User: The lone tryptophan of the Vibrio flagellar protein FliT lies at one end of a long, mostly helical site. What does a 92-residue minibinder need to fit there?

Target: MKNELIEISDIDQLITQELEKVDFNAEEIQRLVDIREQLLQNLLTIVESNPSVKQEAEWQDLLIRTKRIVELMQNETTNVGKELHKFRYGQRSLQQYKKFI

Starting binder: MREEFEKFANELELAYEEDPGNEVDKQLIEILKEIIADPGIDKQKVFKKLFKIYSKLDPDSPEGKTAKIIITLLALNLLYDRLIKKEEEANQ

Here is the predicted structure of the unmutated complex.
């Protein structure tokens, strides 16, 4: 049965919900990804014994959802990186200004 | 994914050059360089180091946000490597 696919889907929903928060919790993301990794190891063992699982719609849904989560994580990382760059750039500009006064 | 770590390490080194007394930034740069240099690094041990640093930081501080980004990039690397990278290689 597809218990592993269901459990991974539930974990992926939690990851997505956390990433959509304005101030997501990095410890929660790491915890959920670690659980997902354990579930995925079990699923991949099953796939090695039965490669036809890769032809099923649930497998394709897993791949699509994984790509979407990766995109969400990249977007959040980029957004936070932009905030950090603006903050640190502002500190450099203030220090340069102080040198000229 | 390695490119993302390198990009962020470069940004943090630039910030460190403007404020060289920031020991947290120095520690985070060193962790980033370890990740970049060793693709087989024990990621759980790296997460533990990162959370030890992060737990002492104000999450809204520049250092806290920096640590948060590194944790997120490392988690992203795990998701990418296990499934997306493997499927891209199979489609060659």
């Amino acid at each position: 049965m597809k218990n592993e696919l269901i459990e991974i889907s539930d974990i992926d929903q939690l990851i997505t919900q956390e990433l959509e928060k304005v101030d997501f919790n990095a410890e929660e993301i790491q915890r959920l990804v670690d659980i997902r990794e354990q579930l995925l190891q079990n699923l991949l063992t099953i796939v090695e014994s039965n490669p036809s699982v890769k032809q099923e719609a649930e497998w394709q849904d897993l791949l699509i959802r994984t790509k979407r989560i990766v995109e969400l994580m990249q977007n959040e990382t980029t957004n936070v990186g932009k905030e950090l760059h603006k903050f640190r750039y502002g500190q450099r500009s203030l220090q340069q200004y102080k040198k000229f006064i | 994914m390695r490119e993302e770590f390198e990009k962020f390490a470069n940004e943090l080194e630039l910030a460190y050059e403007e404020d060289p007394g920031n020991e947290v930034d120095k520690q985070l740069i060193e962790i980033l360089k370890e990740i970049i240099a060793d693709p087989g690094i024990d990621k759980q041990k790296v997460f533990k180091k990162l959370f030890k640093i992060y737990s002492k930081l104000d999450p809204d501080s520049p250092e806290g946000k920096t640590a948060k980004i590194i944790i997120t990039l490392l988690a992203l690397n795990l998701l990418y490597d296990r499934l997306i990278k493997k499927e891209e290689e199979a489609n060659q």

Reply: The binder's helix 4 runs along the site, from target F87 to that tryptophan, W59, with helices 1 and 3 alongside. All structures and binding effects here are computed predictions, not experimental findings. Each binder mutant is compared with the template, the best design so far.

User: Binder A15 rests against target R88, and binder L79 against target V33, R36 and M73. Is binding lost with A15L plus L79W?

Reply: Yes, predicted binding declines, so both are dropped. No reliable pose emerges. Tryptophan may be too bulky for the space leucine fills, but either substitution could be responsible.

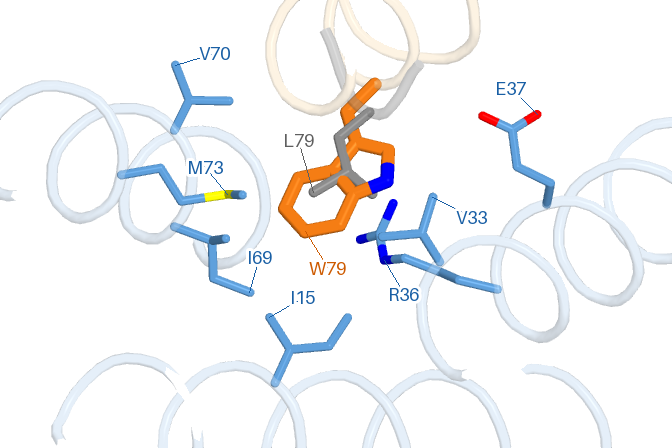
L79W near target V33, R36 and M73, with the old side chain gray, the new one orange and target residues blue. Each close-up shows one of several predicted models, with close polar atoms joined by dashes; a bond that most other predictions lack is treated as absent in the text.

User: Binder F51, in helix 3, covers target A26, E27 and Q30. Should we expect F51Q to improve things?

Reply: No, expect no meaningful change, and the template stands. Glutamine only grazes target E27 and Q30, suggesting that the ring's packing is dispensable.

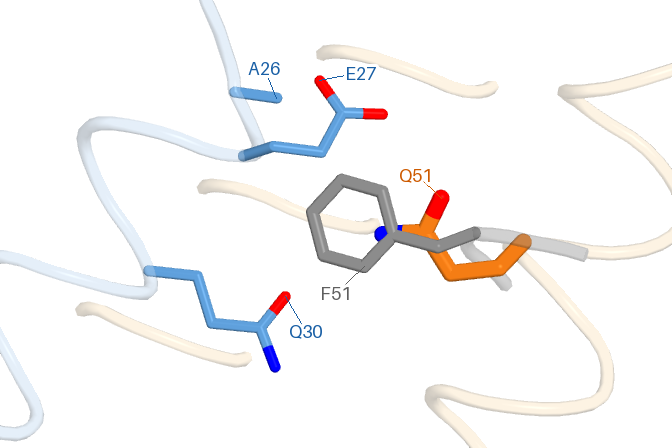
F51Q beside target A26, E27 and Q30.

User: In helix 4, binder I69 touches target V80, while binder R82 meets target L40 and forms a salt bridge with E37. Is I69A with R82G an improvement?

Reply: Yes, a predicted improvement, and this mutant becomes the template. Binder A69 fits against target T77 and V80, while G82 hardly reaches the target. Smaller side chains may let the helices settle together, outweighing the lost salt bridge, though neither substitution can be credited alone.

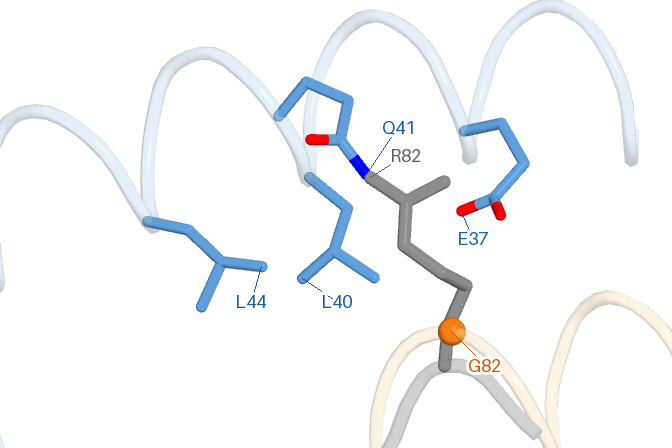
R82G facing target E37, L40, Q41 and L44.

User: Binder K68 lies against F24 in a target loop and hydrogen-bonds to its backbone. Does K68F lose or gain affinity?

Reply: It loses a great deal of predicted affinity, so lysine stays. The mutant has no dependable pose. A phenyl ring cannot donate that hydrogen bond, and it may also crowd the loop.

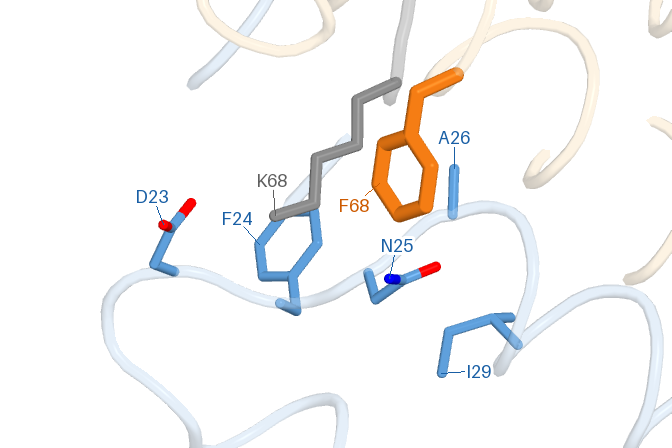
K68F near target D23, F24 and A26.

User: Is binding lost if K68L replaces that same contact with target F24?

Reply: Yes, modelled binding declines, and lysine stays again. Leucine touches target A26 instead. Both hydrophobic replacements fare worse, which suggests that this loop favors lysine's long reach and charged, hydrogen-bonding tip.

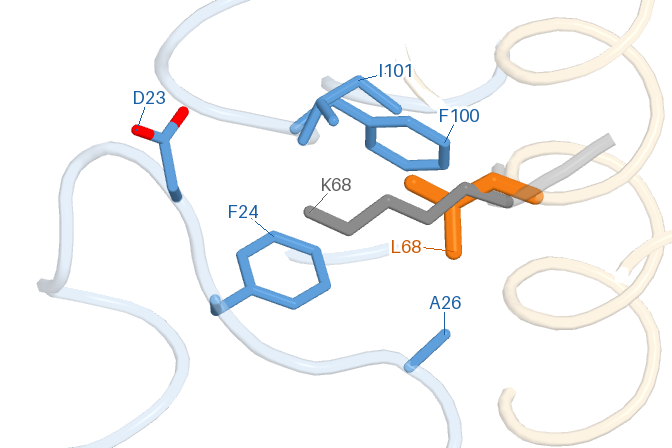
K68L with target D23, F24 and A26.

User: Binder E4, in helix 1, touches target Q74. Binder E87, late in helix 4, pairs with target K54 and leans on L63. Should we expect improvement from E4R plus E87S?

Reply: No, expect a decline, and neither is kept. Binder R4 still meets target Q74, while S87 only brushes target W59 and L63. The lost salt bridge is a plausible cause, although the charge reversal at position 4 may contribute.

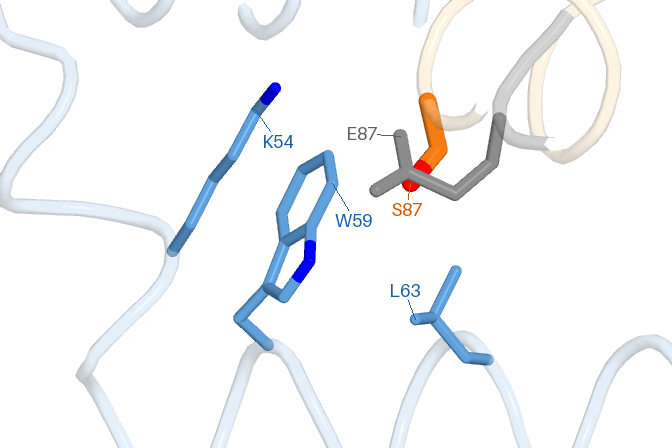
E87S near target K54, W59 and L63.

User: N22, in a binder loop, just skims target R88. Does N22D represent an improvement?

Reply: No, predicted binding is neither better nor worse, so the template holds. Aspartate makes no lasting target contact, so its charge probably finds no partner.

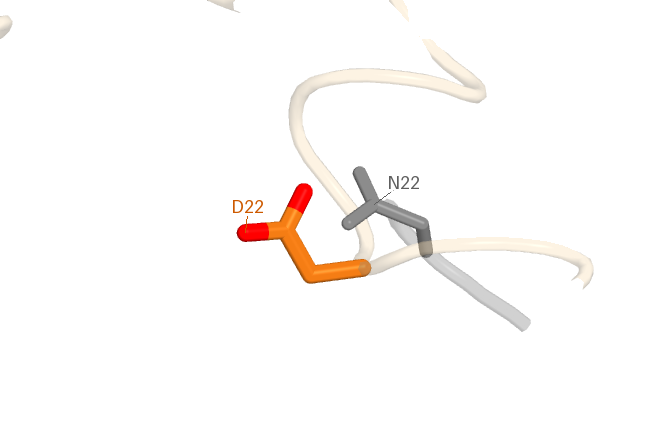
N22D with the old binder laid onto the new pose and no target residue close enough to draw.

User: Binder I84, in helix 4, sits against target L63, T66 and K67. Does I84S lose or gain affinity?

Reply: It loses affinity in the prediction and is set aside. Serine has no stable contact, binder L83 loses target W59, and the salt bridge to target K54 disappears. Isoleucine's hydrophobic bulk probably steadies this end of the helix.

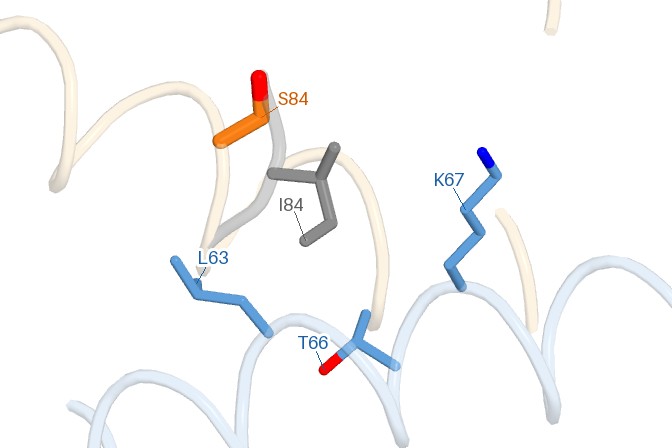
I84S opposite target L63, T66 and K67.

User: Binder D25, in helix 2, forms a salt bridge with target R88. Is binding lost with D25L?

Reply: No, predicted binding is preserved, and the template is unchanged. Leucine makes no consistent target contact, so the bridge seems to add little, as is common for ion pairs exposed to water.

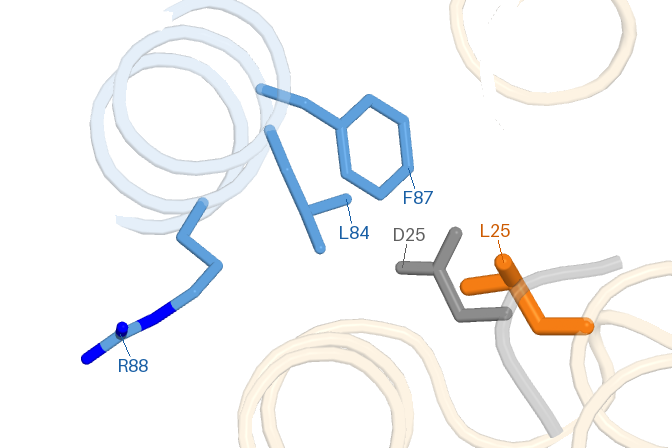
D25L near target L84, F87 and R88.

User: Binder F47, in helix 3, touches target Q30, and binder E87 still holds target K54 and L63. If we introduce F47V and E87M, should the binder improve?

Reply: No, expect a decline, so both are left out. The pose shifts, valine loses touch with the target, and methionine lies against target W59, L62 and L63. That packing apparently cannot offset losing the salt bridge, the ring's contact, or both.

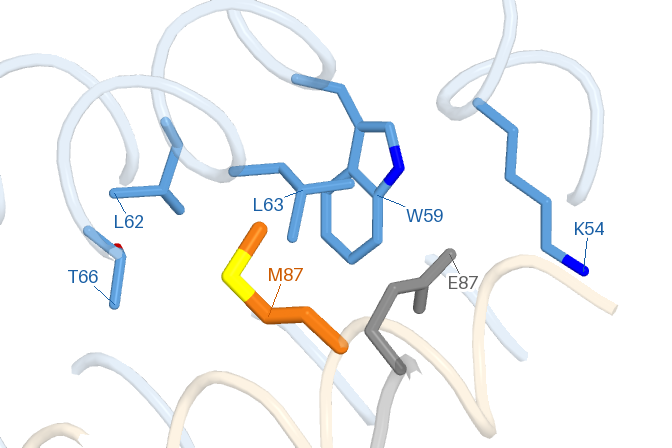
E87M among target K54, W59, L62 and L63.

User: Back at binder I84, against target L63, T66 and K67, is I84N an improvement?

Reply: No, a predicted regression, and isoleucine remains. Like serine, asparagine fails to engage the target, and binder L83 again loses target W59. This patch seems to need a nonpolar partner.

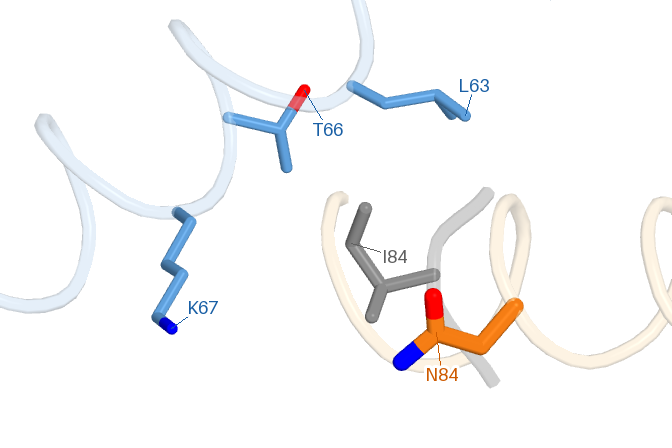
I84N opposite target L63, T66 and K67.

User: A90, near the binder's C-terminus, has no regular target contact. Does A90E lose or gain affinity?

Reply: Neither gain nor loss is predicted, so alanine stays. Glutamate scarcely reaches target K54, probably too loosely for the opposite charges to help.

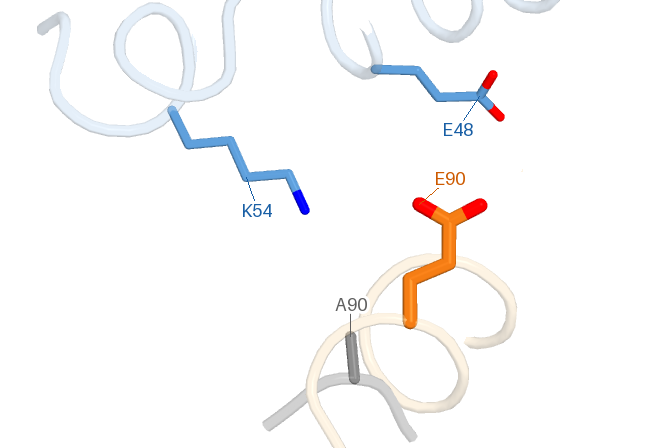
A90E near target E48 and K54.

User: Binder P62, at the start of helix 4, touches target F87. Is binding lost with P62L?

Reply: No, a large gain is predicted, making this mutant the template. Leucine keeps target F87 and adds E83 and L84, while helix 1 contacts rearrange and binder F8 meets target L84. The longer side chain probably covers hydrophobic surface that proline leaves open.

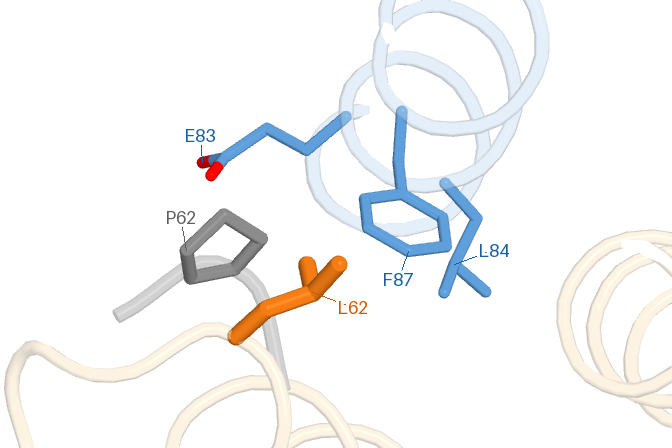
P62L against target E83, L84 and F87.

User: Binder L78, midway along helix 4, rests on target V33. Should we expect L78V to help?

Reply: Yes, improvement is expected, and it joins the template. Valine keeps target V33 and adds E37, though binder Q44 loses its hydrogen bond to target D34. The shorter side chain may fit more snugly against the target helix.

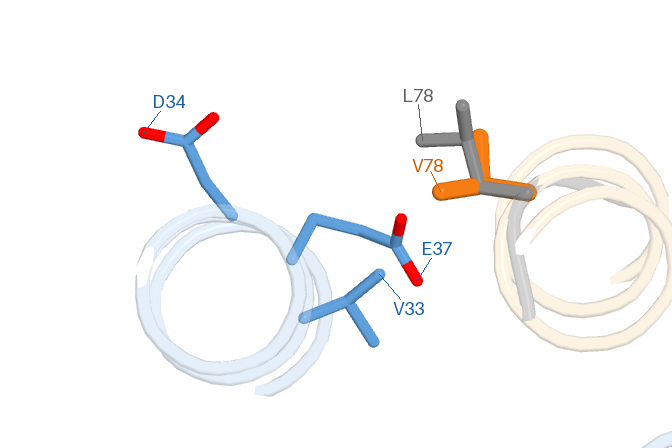
L78V beside target V33, D34 and E37.

User: Binder F51 still covers target A26, E27 and Q30. Does F51H represent an improvement?

Reply: No, a computed regression, so phenylalanine stays. Histidine touches target A26 and E27 and hydrogen-bonds to Q30. The contacts don't explain why it fares worse when glutamine is tolerated in an earlier template.

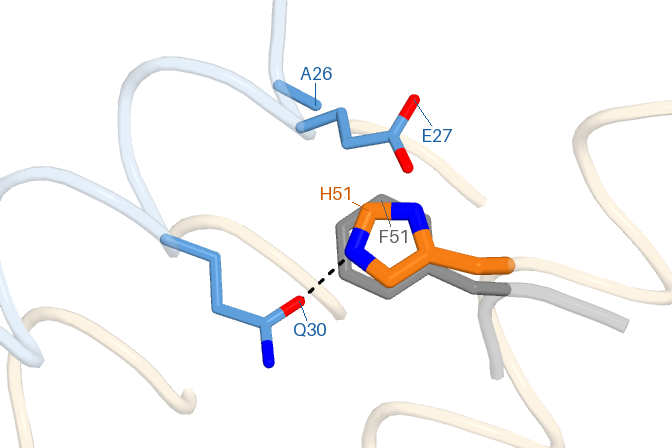
F51H beside target A26, E27 and Q30.

User: Binder L76, in helix 4, contacts target V70, M73 and Q74. Does L76A lose or gain affinity?

Reply: It gains predicted affinity and is carried forward. Alanine keeps target V70 and M73, while target T77 gains a contact with binder F8 and a hydrogen bond to the backbone of binder A69. Removing bulk probably lets helix 4 sit closer.

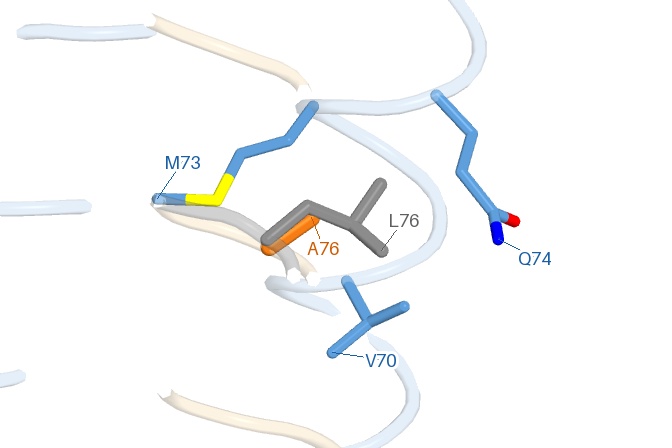
L76A facing target V70, M73 and Q74.

User: Which design ranks best overall?

Reply: The mutant combining P62L, I69A, L76A, L78V and R82G. It is predicted to bind far better than the start, with a confidently modelled interface.

Its sequence: MREEFEKFANELELAYEEDPGNEVDKQLIEILKEIIADPGIDKQKVFKKLFKIYSKLDPDSLEGKTAKAIITLLAANVLYDGLIKKEEEANQ

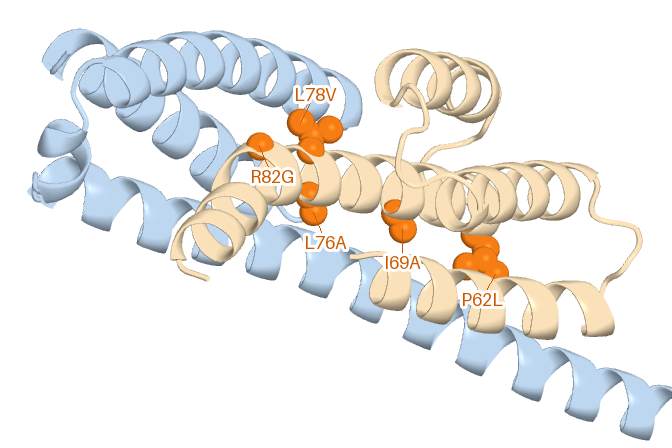
The whole final complex, with the target pale blue, the binder pale orange and side chains that differ from the start as orange spheres.

User: What does this target want from a binder?

Reply: The predictions favor a long helix with hydrophobic side chains near both ends: binder L62 against target L84 and F87, binder L83 against target W59, and binder I84 against target T66 and K67. Between them, they favor compact residues, binder A76 and V78, while L79 remains against target V33 and M73. Binder A69 and G82 fit that pattern, but are supported only as a pair. From helix 1, binder F8 covers target T77, V80 and L84, though no mutant tests it.

Among polar residues, the predictions most clearly favor binder K68 at the backbone of target F24, and probably binder E87 opposite target K54. The substitutions at binder positions 22, 25 and 90 matter little. The predictions argue against hydrophobic replacements at binder position 68, small polar ones at 84, histidine at 51 and, less certainly, added bulk at 79.